The target is UPF0235 protein ENP62_00540, from a candidate phylum of Bacteria, and its sequence is: MVRVRVRVKPGSAKNQVVRNPDGSLTVAVREPPVEGRANRAAAEMLATFFRVPKSAVRLVAGARSRQKVYDIGV
The binder is a nanobody, numbered sequentially from its first residue, and its starting sequence is: QVQLAESGGGLVQPGGSLRLSCSASGGTFDFPSLGWYRQAPGKQRELVASIVDLGGDITNYADSVKGRFTISRDNVEKRVYLEMNNLKPEDTAVYYCNALKDLTDYWGQGTQVTVSS

Modelled complex:
Amino acid sequence: MVRVRVRVKPGSAKNQVVRNPDGSLTVAVREPPVEGRANRAAAEMLATFFRVPKSAVRLVAGARSRQKVYDIGV
Amino acid sequence: QVQLAESGGGLVQPGGSLRLSCSASGGTFDFPSLGWYRQAPGKQRELVASIVDLGGDITNYADSVKGRFTISRDNVEKRVYLEMNNLKPEDTAVYYCNALKDLTDYWGQGTQVTVSS
């Protein structure tokens, strides 16, 4: 299991996962920041990036923040 | 365009070892997510091992290969490896190198691994 700091950027022109110099990730999603759409898209993108099922991606902090912490079940 | 090429496959007896190698060309070698997949006849392609670079390597393995297979990368030589030990007949498949960049998968043509007496 690995704990990763993630910055979610909603309403982006494209879906993208970018490594930040401090070891965190920026997750840009096309979905708007409404009704949990951006959060669901970010979780799916993290699952793809780490090659894990979506169930292995668990939000552990920052539910109402663009600065989030996830546990990844590797 | 990015091109991946696998090598190192072959025929081996149960309990044997092989090392697969994958090289990338046709672009910048900066793939944060790399992996090996395999496909046996009549089955769906499955993840074998993945490696993600976040300042250190984060690896993931299929349960069936844990403790027997090791994924590694060499950014200077632009290669990814799969060291396969204690091979079993169930490991028989075509093995594919994979790179993920901008959420787009890039695949090699595959290398055959056959484990048989």
């Amino acid at each position: 299991m690995v704990r990763v700091r993630v910055r979610v950027k909603p309403g982006s022109a494209k879906n993208q996962v970018v490594r930040n110099p401090d070891g965190s990730l920026t997750v840009a999603v096309r979905e708007p920041p409404v009704e949990g759409r951006a959060n669901r898209a970010a979780a799916e993108m993290l699952a793809t990036f780490f090659r894990v099922p979506k169930s292995a991606v668990r939000l552990v902090a920052g539910a109402r923040s663009r600065q989030k912490v996830y546990d990844i079940g590797v | 365009q990015v091109q991946l090429a696998e090598s190192g496959g072959g025929l081996v007896q149960p309990g044997g070892s092989l090392r697969l190698s994958c090289s990338a060309s046709g672009g910048t070698f900066d793939f944060p997510s790399l992996g090996w997949y395999r496909q046996a006849p009549g089955k769906q392609r499955e993840l074998v091992a993945s490696i993600v670079d976040l300042g250190g390597d984060i690896t993931n393995y299929a349960d069936s290969v844990k403790g027997r297979f090791t994924i590694s990368r060499d950014n200077v030589e632009k290669r990814v490896y799969l060291e396969m030990n204690n091979l079993k007949p169930e490991d028989t498949a075509v093995y594919y190198c994979n790179a993920l960049k901008d959420l787009t998968d890039y695949w090699g043509q595959g290398t055959q691994v056959t484990v048989s007496s």
Every structure and every binding effect described here is a computed estimate, not a measurement, and would need experiments to confirm it.

The first mutant carries a single change, S33G. S33 sits in CDR1, the first of the nanobody's three binding loops, and its side chain hydrogen-bonds to the backbone of the target's F49, a helix residue. Glycine has no side chain beyond a hydrogen. Predicted binding is greatly reduced, so the starting design remains the best design so far. The mutant's modelled pose is too uncertain to read new contacts from, but glycine cannot make the side-chain hydrogen bond that serine made, which probably explains much of the loss.

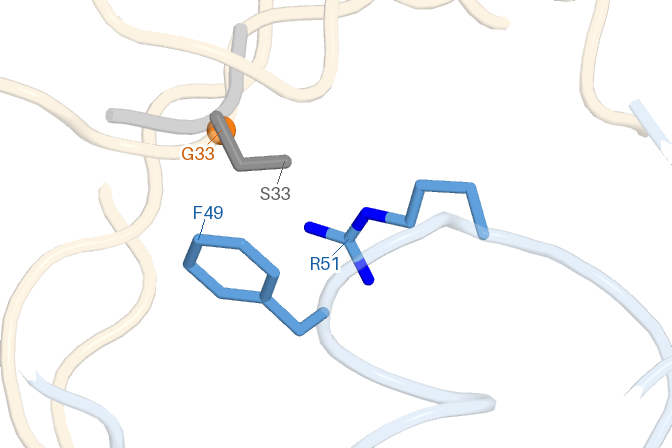
S33G, with the old side chain in gray, the new one in orange and the target's F49 and R51 in blue. Throughout, dashed lines are the polar contacts of just the one model drawn; only those that persist from model to model count as bonds in the text.

The next mutant combines T59I and N98V. T59, at the end of CDR2, has only marginal contact with the target's V74. N98, in CDR3, hydrogen-bonds to the target's R51, a loop residue. Both changes replace a polar side chain with a greasy one. The pair is predicted to weaken binding, and the best design so far is kept. No reliable pose emerges, so the two effects can't be separated. One likely contributor is that valine's side chain cannot hydrogen-bond to R51.

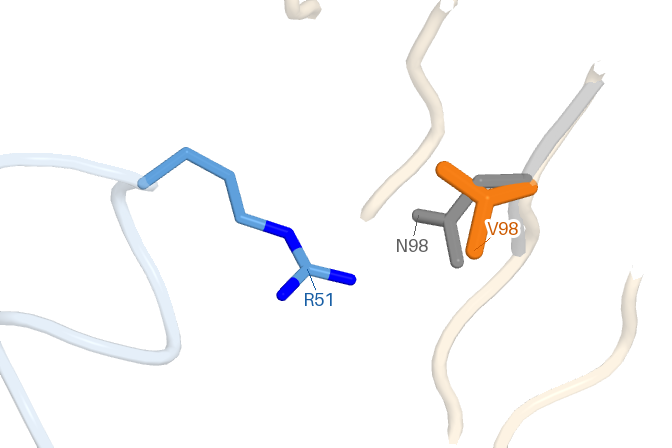
N98V beside the target's R51.

D53N changes a CDR2 residue that holds the target's R19 in two ways: its backbone hydrogen-bonds to the arginine, and its negatively charged side chain forms a salt bridge with it. Asparagine is close in size to aspartate but carries no charge. Predicted binding is improved, and this mutant becomes the best design so far. N53 still hydrogen-bonds to R19 through both backbone and side chain, the pose shifts, and the binder's L54 now also packs against the target's G23. Losing a salt bridge would usually be a cost, so these contacts don't really explain the gain. They do show that R19 can be held here without a charge at position 53.

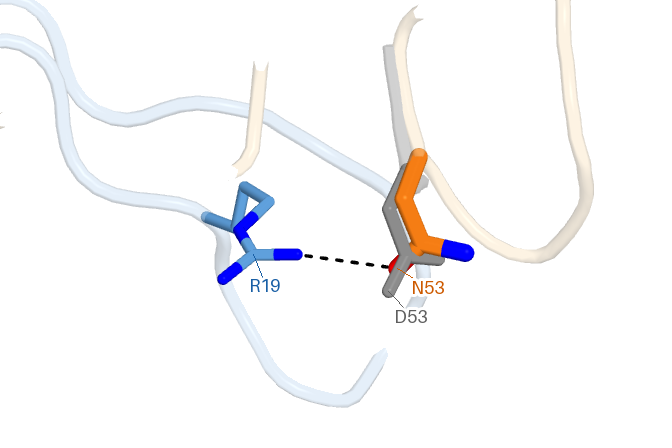
D53N beside the target's R19.

Now V52P and L103V are made together. V52, in CDR2, rests against the target's F49 and F50, while L103, in CDR3, packs against the target's N15. Proline is rigid, and valine is shorter than leucine. This mutant is expected to have much lower affinity, and the best design so far stands. With no dependable pose, the blame can't be divided. Valine's shorter reach may be part of it, as may proline's stiffening of the CDR2 loop.

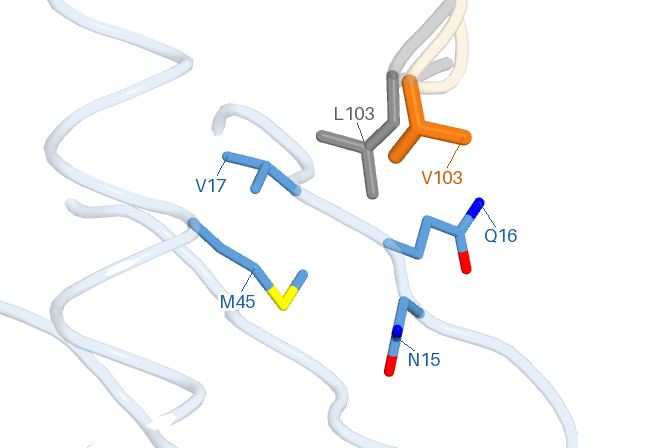
L103V near the target's N15, Q16, V17 and M45.

D30E and N98P come next. D30, in CDR1, forms a salt bridge with the target's R19, and N98 hydrogen-bonds to the target's R51. Glutamate keeps the negative charge on a longer side chain, whereas proline replaces a polar side chain with a rigid ring. Predicted binding is much weaker, and neither change is carried forward. The new pose is unclear. Since glutamate could still pair with an arginine, the loss of N98's hydrogen bond is the easier cost to see, though the pair leaves this untested.

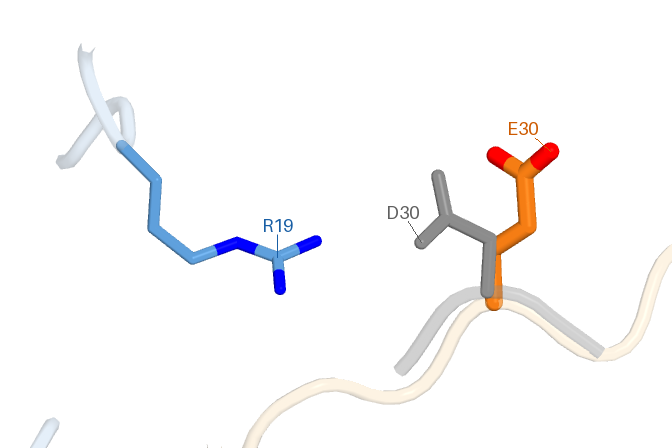
D30E beside the target's R19.

The following mutant pairs L54V with L103F. L54, in CDR2, touches the target's V4, R19, G23, L25 and F50, and L103 packs against N15. One change shortens a greasy side chain, and the other installs a larger, aromatic one. Together they are predicted to weaken binding severely, so the best design so far is unchanged. V54 now meets only F49, and F103 lands on the target's V2, F50, I72 and V74. The binder's P32 loses R19, and Y37 and S50 both lose R51. The whole binder appears to have settled differently, perhaps because the bulky phenylalanine doesn't fit where leucine did.

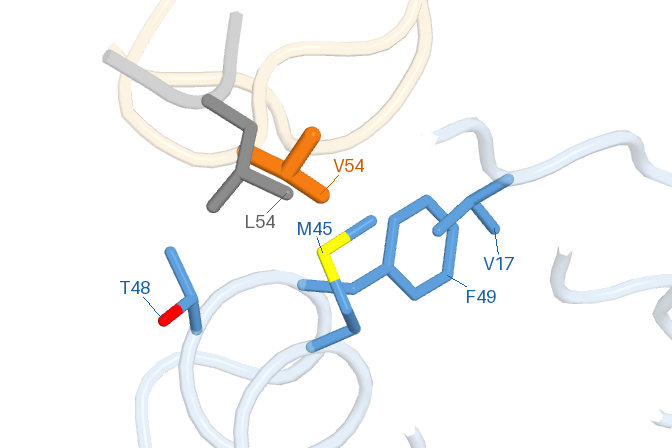
L54V near the target's V17, M45, T48 and F49.

L34M and L103M both swap leucine for methionine, which is also greasy but unbranched and more flexible. L34, in CDR1, has no steady contact with the target, and L103 packs against N15. Predicted binding is stronger, and this mutant becomes the best design so far. M103 now reaches the target's V17, M45 and T48 as well as N15, while M34 still touches nothing steadily. The binder's L100 gains F49 and loses R51. The wider contact of M103 is a reasonable explanation, although L34M was not tested alone.

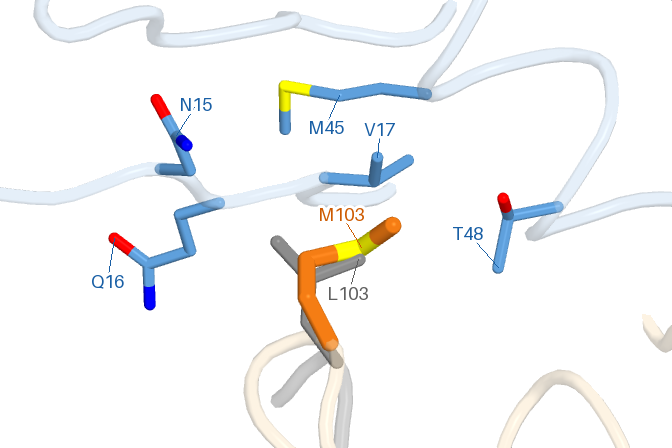
L103M among the target's N15, Q16, V17, M45 and T48.

I58L and M103Y are then combined. I58, in CDR2, packs against the target's V2 and V74, and M103 covers N15, V17, M45 and T48. Leucine is the same size as isoleucine but branches differently, and tyrosine is bulky, aromatic and carries a hydroxyl. Affinity is expected to fall sharply, and the best design so far holds its place. The contacts can't be read with confidence. Tyrosine's rigid bulk may suit this patch less well than flexible methionine.

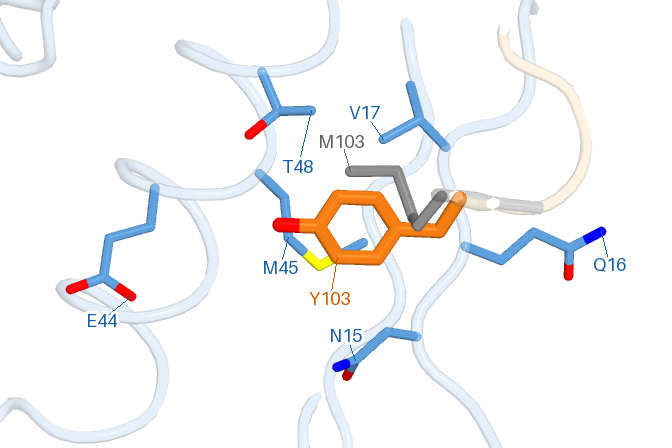
M103Y among the target's N15, Q16, V17, E44, M45 and T48.

L100H and M103Q put two polar side chains into CDR3. L100 packs against the target's T48 and F49, and M103 against N15, V17, M45 and T48. The double mutant is predicted to bind much more weakly and is dropped. H100 keeps only T48, and Q103 keeps only N15. The binder's S33 and M34 gain hydrogen bonds to R51, while N60 and D105 lose their contacts with it. The likeliest cost is the loss of greasy contact at both changed positions.

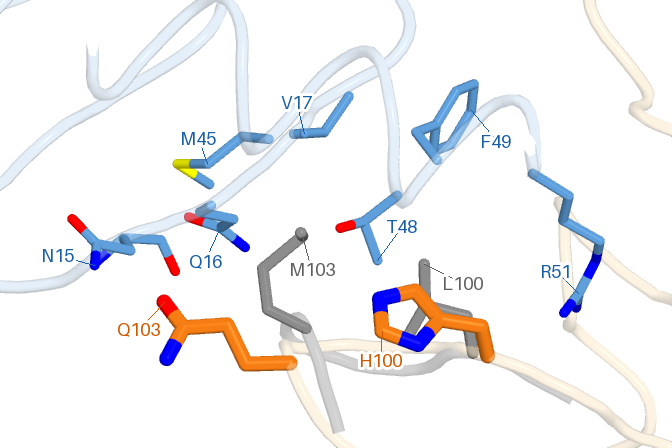
M103Q and L100H near the target's N15, Q16, V17, M45, T48, F49 and R51.

L100N tests position 100 by itself. Leucine there packs against the target's T48 and F49, and asparagine is smaller and polar. Predicted binding is greatly reduced, and leucine stays in the best design so far. The pose is unreliable, but a polar side chain is a poor partner for F49's aromatic ring, which fits the result.

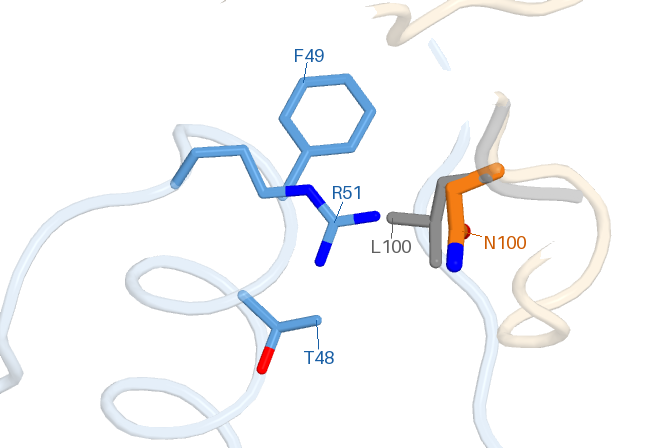
L100N near the target's T48, F49 and R51.

S50R and M103E both introduce charge. S50, in CDR2, packs against the target's R51, and M103 covers N15, V17, M45 and T48. This mutant is predicted to weaken binding by a large margin, so the best design so far remains. Its pose can't be trusted. Arginine near the target's R51 would set two positive charges close together, and glutamate would put a negative charge against greasy V17 and M45, so either change could do harm.

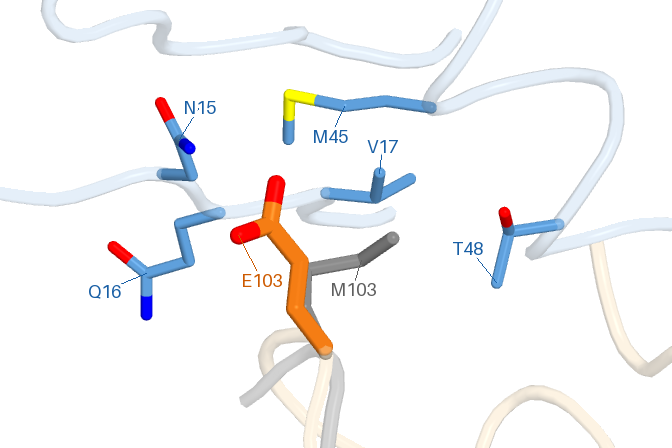
M103E among the target's N15, Q16, V17, M45 and T48.

L100I and D102E are gentler changes in CDR3. L100 packs against T48 and F49, and D102 has only slight contact with the target's K14 and Q16. Isoleucine is still greasy, and glutamate is still negative but longer. Predicted binding is reduced, though less drastically than in the previous mutant, and neither change is kept. E102 does form a salt bridge with K14, but I100 trades F49 for R51, and N53 loses its backbone hydrogen bond to R19. Around R51, S33 and M34 gain hydrogen bonds while N60 and D105 lose contact. The new salt bridge evidently doesn't make up for the rest.

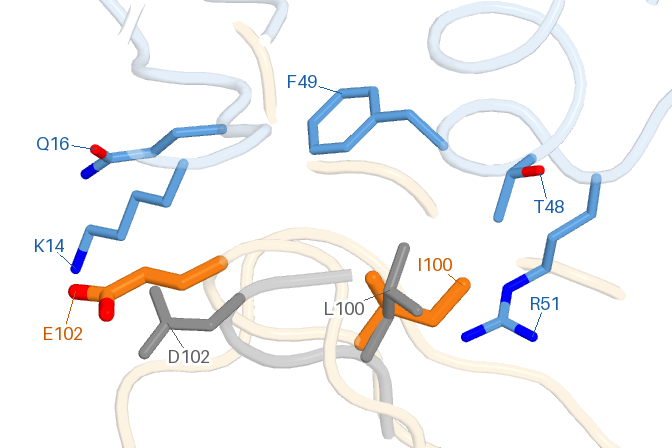
L100I and D102E near the target's K14, Q16, T48, F49 and R51.

L100H now appears without a partner, again replacing the leucine that packs against T48 and F49. Predicted binding is weaker, and the best design so far keeps its leucine. The drop is smaller than when M103Q came along too, which suggests that M103Q adds a cost of its own. H100 touches T48 but not F49, and M103 loses T48. S33 and M34 again gain hydrogen bonds to R51, as N60 and D105 lose theirs. Histidine's polarity probably suits F49 less well than leucine does.

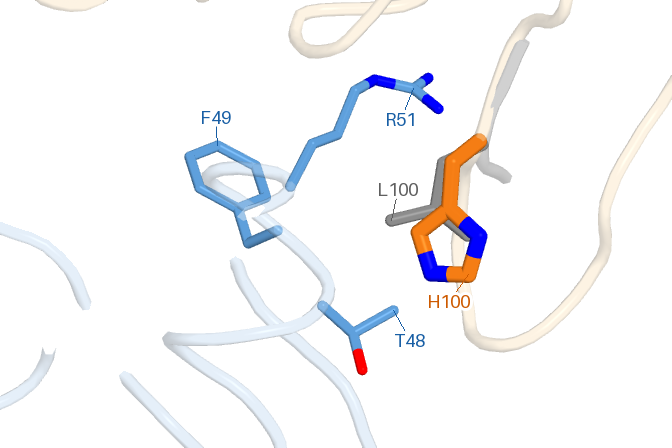
L100H near the target's T48, F49 and R51.

V52W and L54N alter two neighboring CDR2 contacts. V52 packs against F49 and F50, and L54 against R19 and L25. Tryptophan is far larger than valine, and asparagine is polar where leucine was greasy. Affinity is expected to drop steeply, so the best design so far is untouched. No clear pose results. Crowding by tryptophan and the loss of leucine's greasy surface are both plausible causes, and the pair can't tell them apart.

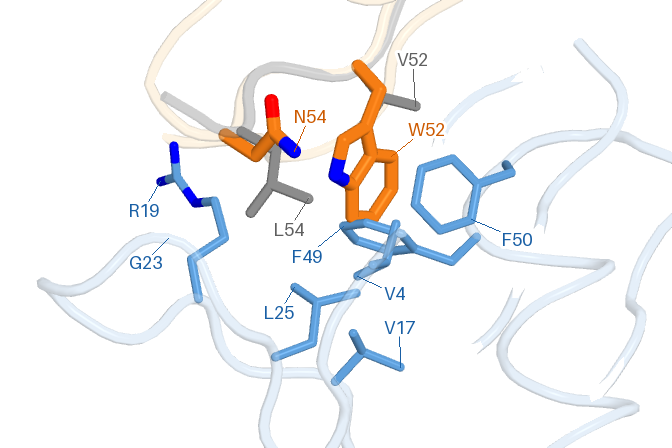
L54N and V52W near the target's V4, V17, R19, G23, L25, F49 and F50.

N53V and L100P are made together. N53 hydrogen-bonds to the target's R19 through backbone and side chain, and L100 packs against T48 and F49. Valine is greasy, and proline is rigid. Predicted binding is far weaker, and both changes are discarded. The contacts are uncertain here, but valine's side chain cannot hydrogen-bond to R19, which is one likely part of the loss.

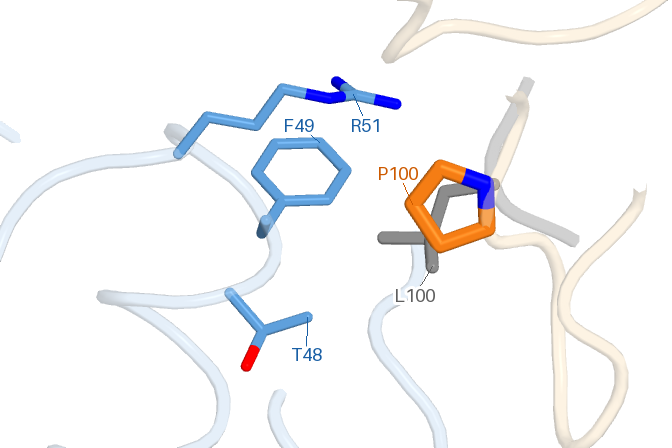
L100P near the target's T48, F49 and R51.

N53Q and D105E each lengthen a side chain while keeping its chemical character. N53 hydrogen-bonds to R19 through backbone and side chain, and D105, in CDR3, forms a salt bridge with R51. Predicted binding is improved, and this mutant becomes the best design so far. Q53 keeps a hydrogen bond to R19 but not the backbone one, and E105 has no steady contact. S33 gains hydrogen bonds to R51 through both backbone and side chain, while N60 loses its own. Similar gains at S33 accompanied weaker mutants earlier, so they can't fully explain this result, and the pair leaves the credit shared.

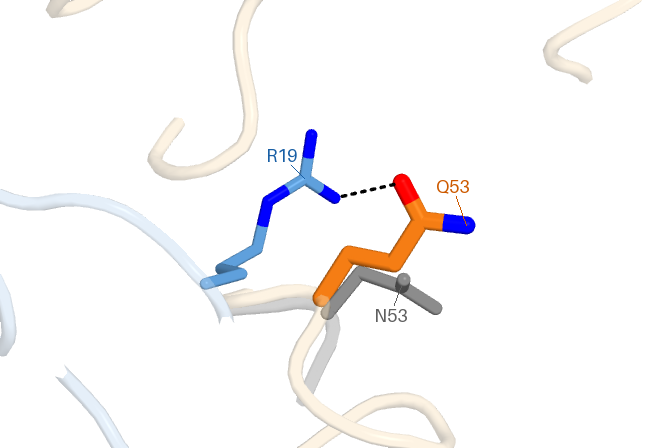
N53Q beside the target's R19.

That mutant is the overall best, with predicted binding much stronger than the starting design's. It carries L34M, D53Q, L103M and D105E, and its sequence is: QVQLAESGGGLVQPGGSLRLSCSASGGTFDFPSMGWYRQAPGKQRELVASIVQLGGDITNYADSVKGRFTISRDNVEKRVYLEMNNLKPEDTAVYYCNALKDMTEYWGQGTQVTVSS

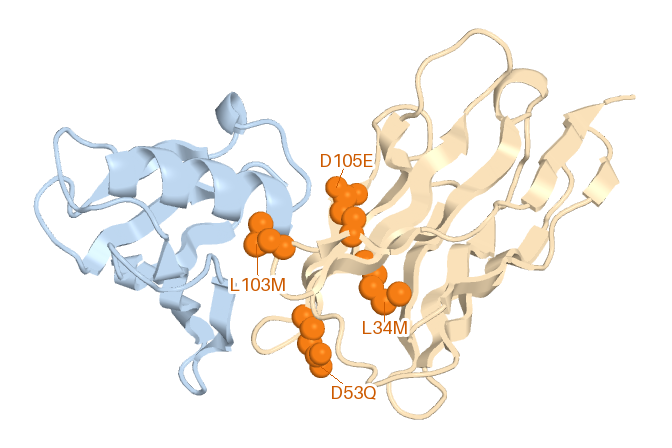
The whole final complex, with the target in pale blue, the binder in pale orange and the side chains that differ from the start as orange spheres.

The predictions favor a binder that grips two arginines and covers the greasy surface around them. At the target's R19, they favor D30's negative charge and an uncharged polar side chain at position 53, where N and then Q did well, the latter alongside D105E. Valine there fared badly, though only with L100P. At R51, S33 and N98 supply hydrogen bonds. Removing S33's side chain was costly by itself, and both mutants that replaced N98 lost ground, each with a second change present.

Against F49 and T48, leucine is favored at position 100: histidine and asparagine each weakened predicted binding alone, and isoleucine and proline did so in pairs. Position 103, facing N15, M45 and T48, seems to want methionine, greasy and flexible. Polar, charged and aromatic replacements all did poorly there, but always in company. The same caution applies to V52, L54 and I58, which form the greasy CDR2 contact and are best left alone on this evidence. What to avoid, then, is polarity against F49, a positive charge near R51, and the assumption that one new salt bridge or hydrogen bond will repay lost packing.